# Swaps in a minibinder against Neptunomonas tRNA 2-thiouridine synthesizing protein B

The target was tRNA 2-thiouridine synthesizing protein B from Neptunomonas: MTTLHTINKPPSNAALWHSCIAALLPGDTLLIIENGVYAATHTIIAQQLSTLEEIDISFLSADLQARGLILADNNKISAVDDQQFVELACQHSKTVSWF

The starting design was an 86-residue minibinder: NNNNEPLIKEVEGIKFIFQGSTLYVEVLGKKFKFTDAKIRSKVLEKFIEGLSDLRDKTAGLSEKERQKEVKQFQKEFKEFLEEVSQ

Co-folded model of the target and the binder:
Amino acid sequence: MTTLHTINKPPSNAALWHSCIAALLPGDTLLIIENGVYAATHTIIAQQLSTLEEIDISFLSADLQARGLILADNNKISAVDDQQFVELACQHSKTVSWF
Amino acid sequence: NNNNEPLIKEVEGIKFIFQGSTLYVEVLGKKFKFTDAKIRSKVLEKFIEGLSDLRDKTAGLSEKERQKEVKQFQKEFKEFLEEVSQ
Repeated sequence: MTTLHTINKPPSNAALWHSCIAALLPGDTLLIIENGVYAATHTIIAQQLSTLEEIDISFLSADLQARGLILADNNKISAVDDQQFVELACQHSKTVSWF
Repeated sequence: NNNNEPLIKEVEGIKFIFQGSTLYVEVLGKKFKFTDAKIRSKVLEKFIEGLSDLRDKTAGLSEKERQKEVKQFQKEFKEFLEEVSQ
């Protein structure tokens, strides 16, 4: 049983981000949405995310595009579209929203 | 697949239609169109929150009892879509 986590606040909300990361378990997905996508430009958080084992990290591409953000090239971190978002919701048996 | 045809996903009676950068959502006989990325993100976030609540509430329920909760979820989601589509 694995969980889809979403987070919609920027890394400047450090308590929320730290709680979210601490809750991730092997096989979980973290989907970063809305203002959370500013993590793409936050060096410390981006590095921390890239070191997580057995966690899939995704940014919603529509939110990146709306903010003019580009993901750094990383095998662990990817952009997903709205279709892939709904697919992730179907693939995980539980969902947690961090807001 | 690619962008040549719309992709359709239906989850708990909510139909998502993906066509390029446009998202259409059909629920309880009404169709909504969303092209603004911030609004689409809010729509999907609200959907996932409601789906999580639905799954928790319906664990162990009969199919008949589950369908009552599904209908309530659909109504609440539709009300949200009406609110954000203005």

The site centred on a target helix carrying Asp82, Gln83 and the nonpolar Phe85, Val86, Ala89 and Cys90. To one side, the target's Ile33 and Leu60 lay among the acidic Glu34 and Asp63. To the other, a loop and strand ran from His92 to Ser97. The binder faced this surface with its first helix and first two strands.

All effects on binding, like the structures behind them, are a prediction model's presumably reasonable guesses, and none was measured. Each step was made on, and compared with, the best design so far, called the template.

## Step 1: R40K

R40K, in the binder's first helix, reduced predicted binding. Arg40 had formed a salt bridge with the target's Asp82, whereas the lysine variant could not be placed reliably. Since lysine kept the charge, arginine's longer reach or forked hydrogen-bonding group may have mattered.

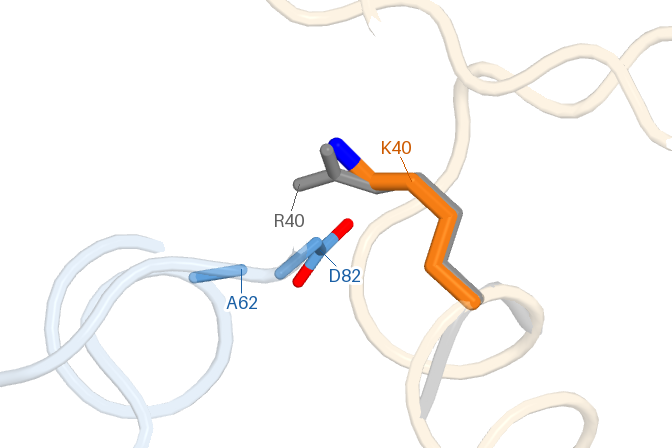
R40K overlaid on the template's pose, with the old side chain gray, the new one orange, and target Ala62 and Asp82 blue. The close-ups each come from a single predicted structure, whose polar contacts are dashed; the discussion ignores those that don't recur across predictions.

## Step 2: R40Y

R40Y was also expected to hurt. Tyrosine had no positive charge to offer the target's Asp82, which was a plausible cause, although the modelled complex was too uncertain to show what the ring did.

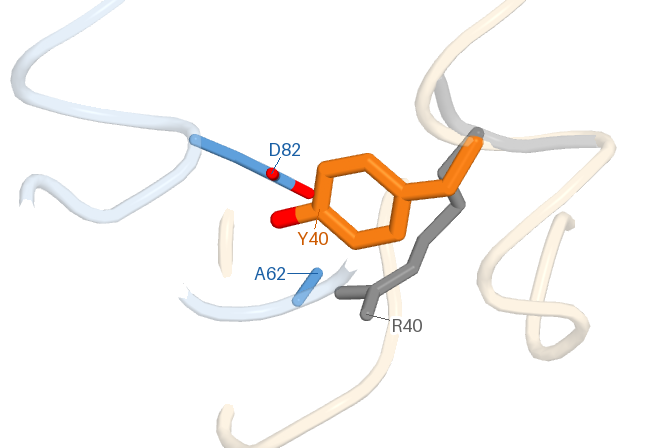
R40Y superimposed on the template's pose, beside target Ala62 and Asp82.

## Step 3: I48Y

Predicted binding fell with I48Y, two turns along the same helix. Ile48 had rested against the target's Phe85, Ala89 and Thr95. No dependable arrangement emerged for tyrosine, perhaps because its ring was too bulky for that space.

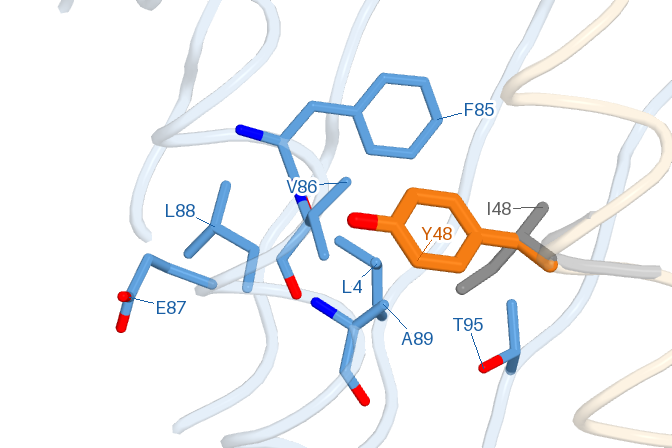
I48Y laid onto the template's pose, among target residues including Phe85, Ala89 and Thr95.

## Step 4: I48N

I48N left predicted binding about unchanged, and the starting design remained the template. The variant's placement was uncertain, so contacts could not explain the result. Still, tolerance of a polar amide hinted that isoleucine's hydrophobic contacts contributed little.

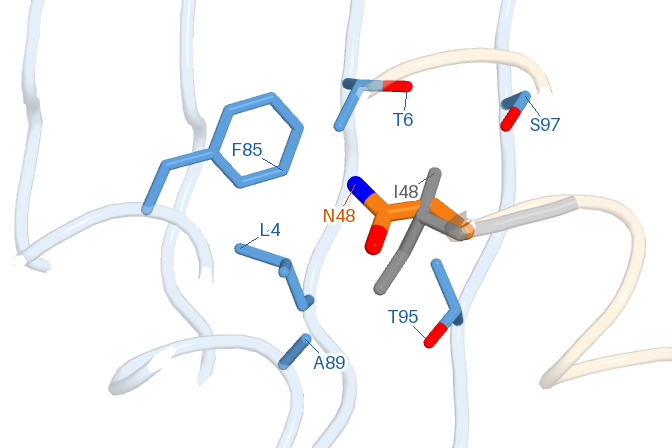
I48N overlaid on the template's pose, near target Phe85, Ala89, Thr95 and Ser97.

## Step 5: L44W

L44W made no appreciable difference to predicted binding and was not kept. The binder's Leu44 had lain against the target's Asp82 and Phe85. Tryptophan held both, reached Leu60 and Val86, and hydrogen-bonded to Asp82, so a broader footprint did not in itself make a better design.

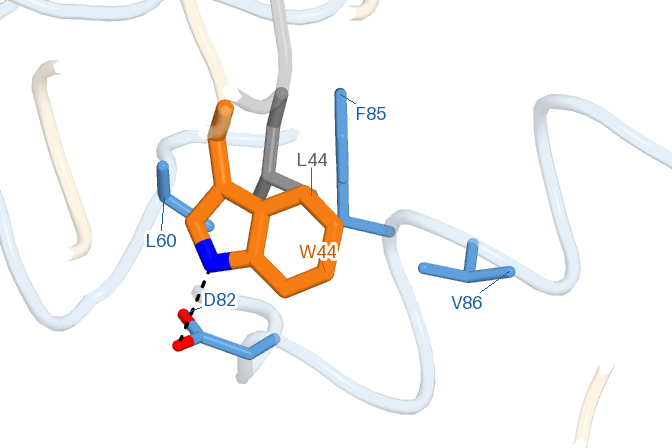
L44W with target Leu60, Asp82, Phe85 and Val86.

## Step 6: S41T

S41T greatly improved predicted binding and became the template. Ser41, in the binder's first helix, had touched the target's Glu34 and hydrogen-bonded to Asp63. Threonine preserved that bond while settling against the target's Ile33, Leu60 and Asp63.

The added methyl group probably filled a small hydrophobic recess while the hydroxyl still served the acid. Nearby, the binder's Glu45 lost its contact and hydrogen bond with the target's Asn8.

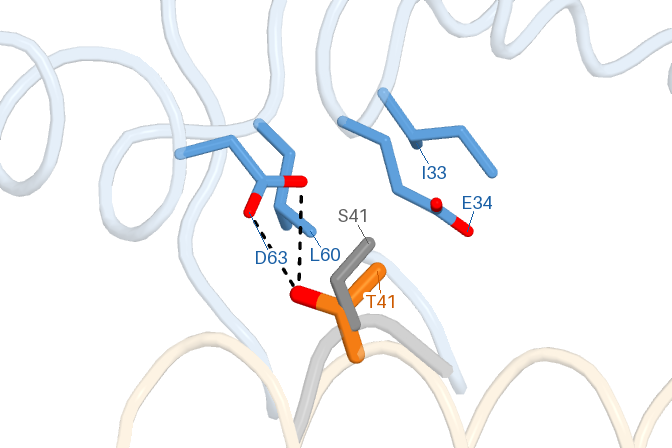
S41T with target Ile33, Glu34, Leu60 and Asp63.

## Step 7: L7R and E45T

Together, L7R and E45T improved predicted binding, and both were carried forward. On the binder's first strand, Arg7 leaned on the target's Gln83 as leucine had. In the helix, Glu45 had pressed against the target's Ile33 and the like-charged Glu34, whereas Thr45 only grazed Ile33 and Phe85.

The binder's Thr41 also gained contact with target Glu34, while binder Lys9 lost its salt bridge to target Glu87. Relief of charge repulsion was a plausible source of the gain, but neither swap was tested alone.

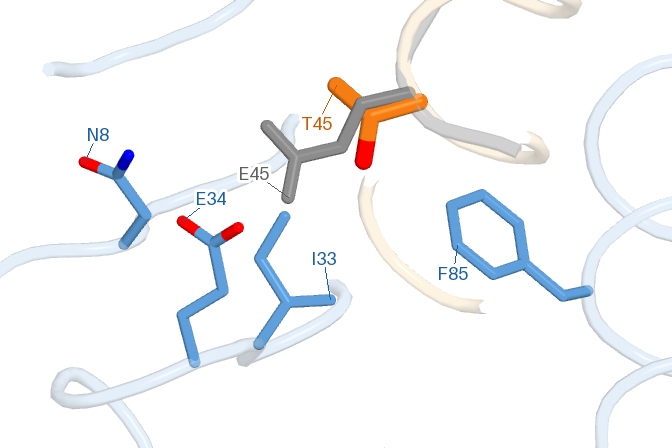
E45T with target Asn8, Ile33, Glu34 and Phe85.

## Step 8: R55M

R55M was expected to hurt, so arginine stayed. Far along the binder's helix, Arg55 had hydrogen-bonded to the backbone of the target's Ala89 and His92. Methionine, whose side chain cannot donate such bonds, merely brushed His92 and Ser93, and binder Ala37 lost contact with target Ala62. Either loss may have contributed in this template.

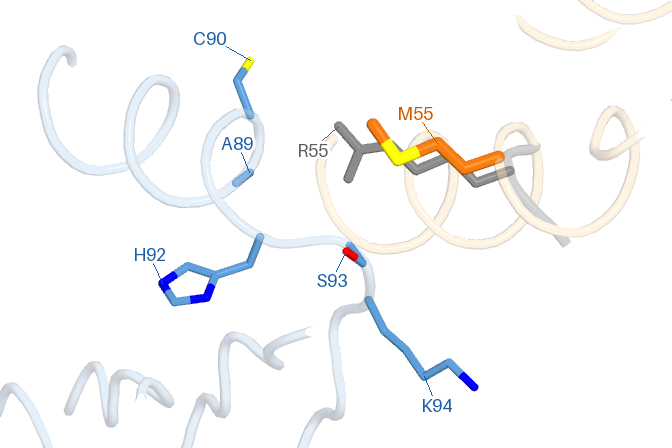
R55M with target Ala89, Cys90, His92, Ser93 and Lys94.

## Step 9: D56T

With D56T, predicted binding was essentially unchanged, as was the template. Neither side chain at this helix position made lasting contact with the target, which likely explained why removing the charge mattered so little.

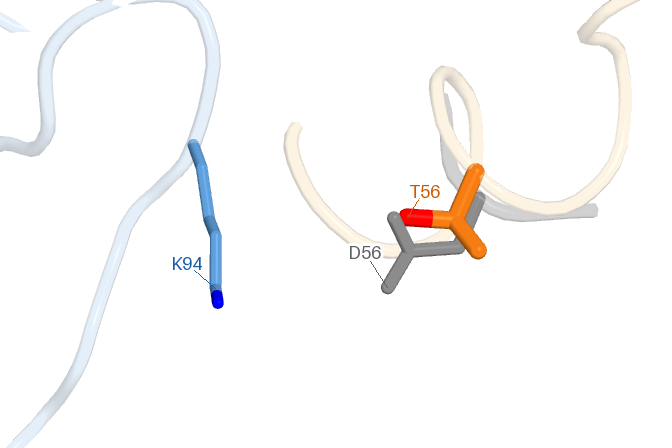
D56T with target Lys94.

## Step 10: R40M and L51I

The pair R40M and L51I sharply reduced predicted binding and was dropped. Met40 kept only a faint contact with the target's Asp82 in place of the salt bridge, and Ile51 lost leucine's contact with the target's Ala89. Binder Phe18 and Ala37 also came away from target Val86 and Ala62, respectively. The earlier swaps at position 40 made the missing salt bridge a likely contributor, but the share due to L51I could not be separated.

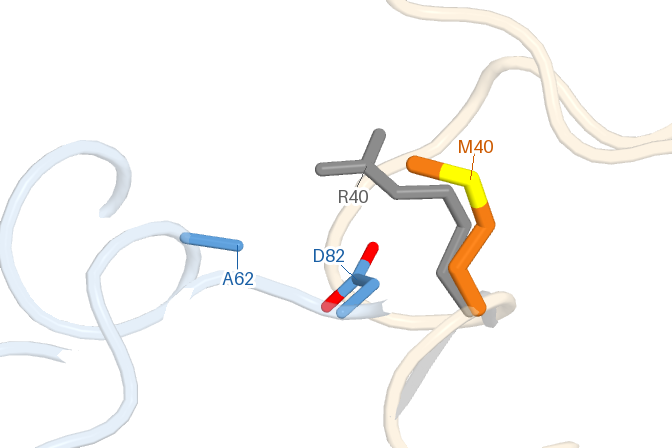
R40M with target Ala62 and Asp82.

## Step 11: I48A

I48A was expected to help and joined the template. Ile48 had contacted the target's Phe85, Ala89 and Thr95, with a backbone hydrogen bond to Thr95, while alanine simply sat against Thr95. Its binder neighbours gained contacts, however: Phe47 with target Val86, Leu51 with target Cys90, and Ser52 with target Lys94.

A smaller side chain may have let the helix seat more closely. That reading fitted the trend at this position, where bulky tyrosine had scored worse and mid-sized asparagine about the same.

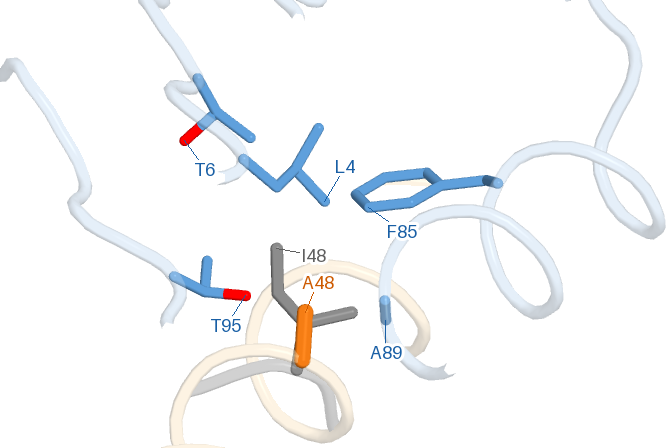
I48A with target Leu4, Thr6, Phe85, Ala89 and Thr95.

## Step 12: E49T

E49T had little effect on predicted binding and was not adopted. The binder's Glu49 had hydrogen-bonded to Ser97 on the target's strand, while the shorter threonine scarcely reached Thr95 and Ser97. That bond was apparently dispensable, as is common where water can substitute.

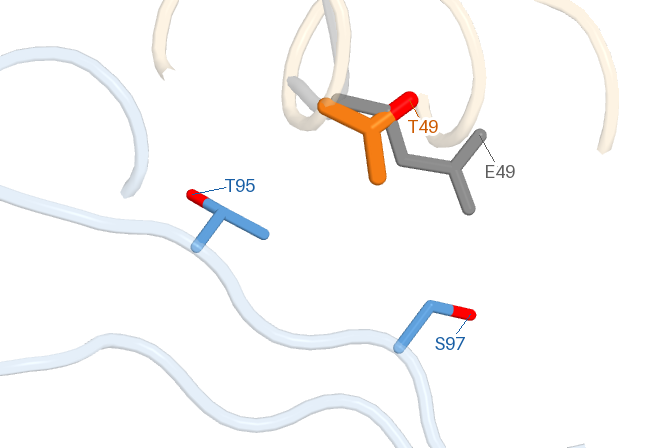
E49T with target Thr95 and Ser97.

## Step 13: L44N

Predicted binding held steady with L44N, and the template kept leucine. Asparagine retained the contact with the target's Phe85 but gave up Asp82. Meanwhile, the binder's Phe47 picked up the target's Ala89 and Cys90, possibly offsetting the lost hydrophobic surface.

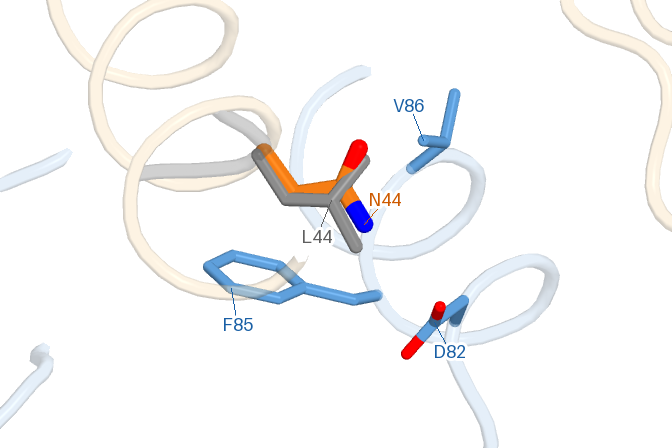
L44N with target Asp82, Phe85 and Val86.

## Step 14: T41H

T41H was expected to hurt badly, so threonine stayed. Histidine still hydrogen-bonded to the target's Asp63 and touched Leu60, but lost threonine's snug fit against Ile33, Glu34 and Asp63. The salt bridge from binder Lys42 to target Glu34 disappeared too, as did binder Ala37's contact with target Ala62. The ring was probably too large for the recess and displaced this end of the helix.

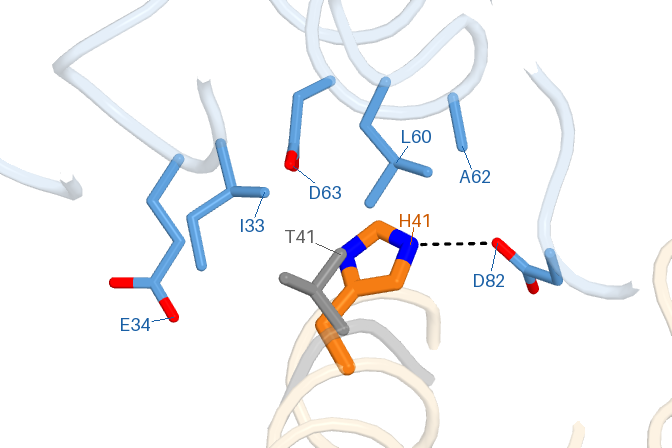
T41H with target Ile33, Glu34, Leu60, Ala62, Asp63 and Asp82.

## Step 15: V11F

V11F, on the binder's first strand, left predicted binding much as it was and was set aside. Valine and phenylalanine both met the target's Cys90, while binder Phe47 traded target Val86 for Ala89 and Cys90. The larger ring itself found no new partner.

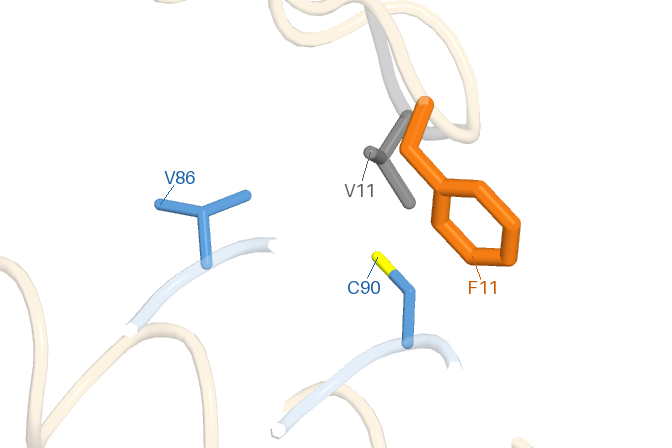
V11F with target Val86 and Cys90.

## Step 16: R55D

R55D was about neutral for predicted binding, and the template retained arginine. Arg55 had by now been hydrogen-bonding to the backbone of the target's Ala89, Cys90 and His92, whereas aspartate only skimmed Ser93.

The contacts did not explain why this was tolerated when methionine had not been. The template had since acquired I48A, which may have lessened its reliance on Arg55, but those bonds were evidently not always needed.

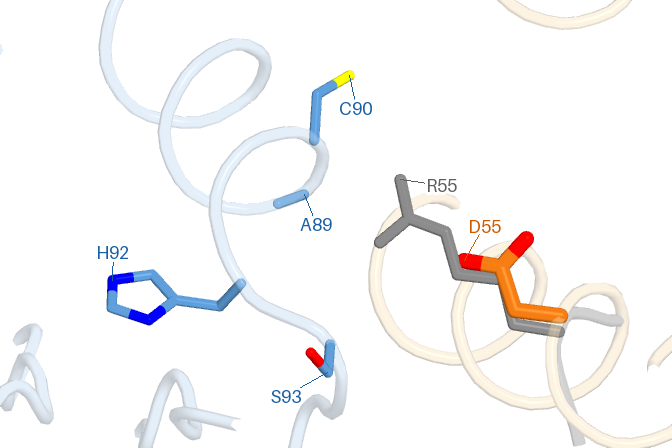
R55D with target Ala89, Cys90, His92 and Ser93.

## Step 17: R7H

R7H was expected neither to help nor to hurt, and was not kept. In this template, Arg7 both touched and hydrogen-bonded to the target's Gln83. Histidine kept the contact without the bond, suggesting that the bond added little.

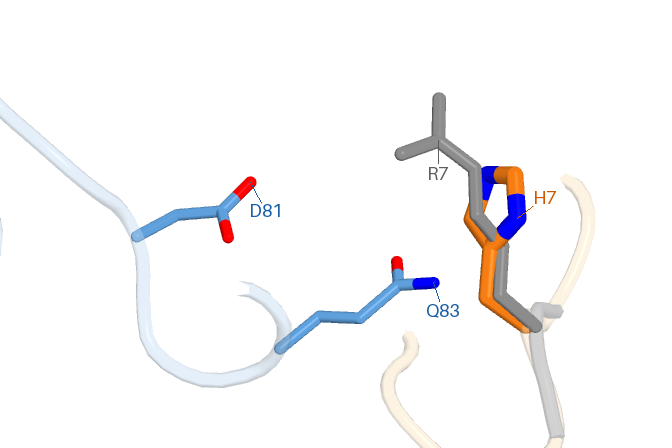
R7H with target Asp81 and Gln83.

## Step 18: R7K

Predicted binding was likewise about unchanged by R7K, leaving Arg7 in place. Lysine kept the positive charge and lay along the target's Gln83, again without the hydrogen bond. Since the mostly neutral histidine had done as well, charge seemed unimportant here.

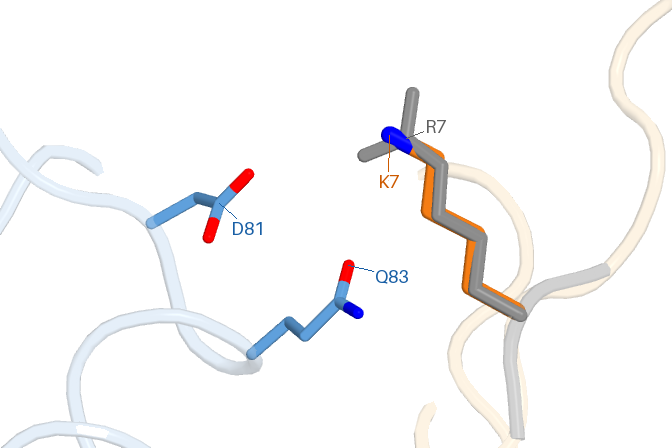
R7K with target Asp81 and Gln83.

## Step 19: L44E

L44E produced no real change in predicted binding and was not carried forward. Like leucine, glutamate contacted the target's Asp82 and Phe85, but it brought a negative charge close to Asp82. Added contacts from binder Arg40 to target Asp82, and from binder Phe47 to target Ala89 and Cys90, may have balanced the repulsion.

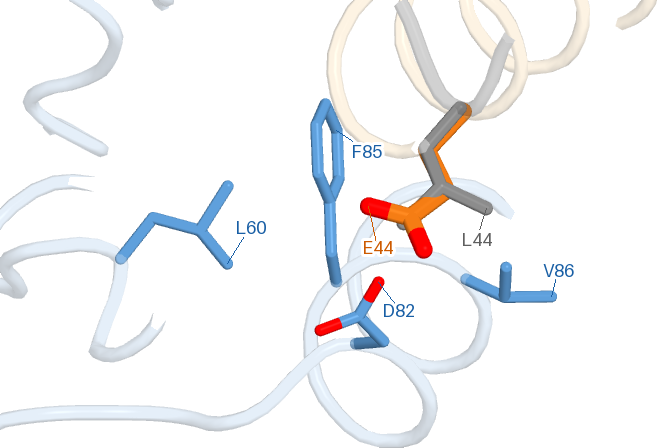
L44E with target Leu60, Asp82, Phe85 and Val86.

## The resulting design

The best design was the template from step 11, carrying L7R, S41T, E45T and I48A. Its predicted binding was greatly improved over the start, and its interface was modelled with confidence.

Its sequence was: NNNNEPRIKEVEGIKFIFQGSTLYVEVLGKKFKFTDAKIRTKVLTKFAEGLSDLRDKTAGLSEKERQKEVKQFQKEFKEFLEEVSQ

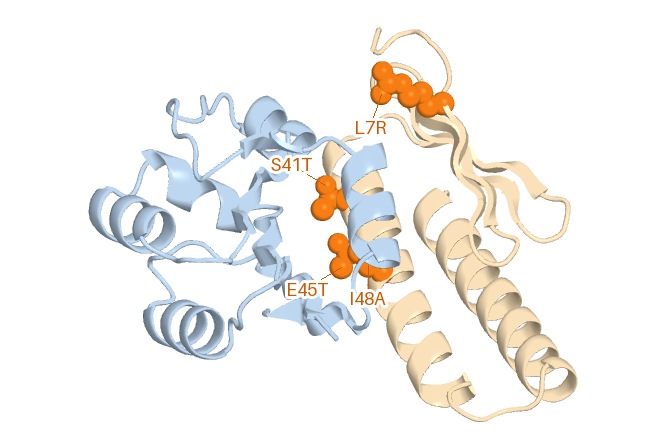
The whole final complex, with the target pale blue, the binder pale orange, and side chains that differ from the start as orange spheres.

## What this target wants from a binder

The predictions most clearly favored three features of the binder's helix. Position 40 preferred arginine, paired with the target's Asp82. Position 41 preferred threonine, offering a hydroxyl to the target's Asp63 and a little nonpolar surface to Ile33 and Leu60. Position 48 preferred a small alanine opposite the target's Thr95. Around these, the binder's Phe16, Phe18, Phe47 and Leu51 covered the target helix near Val86 and Cys90, though none was varied alone.

The predictions disfavored replacing binder Arg40, placing rings at 41 or 48, and, in the template tested, methionine at 55. A neutral residue at 45, near the target's Glu34, looked preferable to an acid, although that rested on a paired swap. Binder positions 7, 11, 44, 49 and 56 tolerated the single swaps tried, and extra bulk at 11 or 44 brought no predicted gain.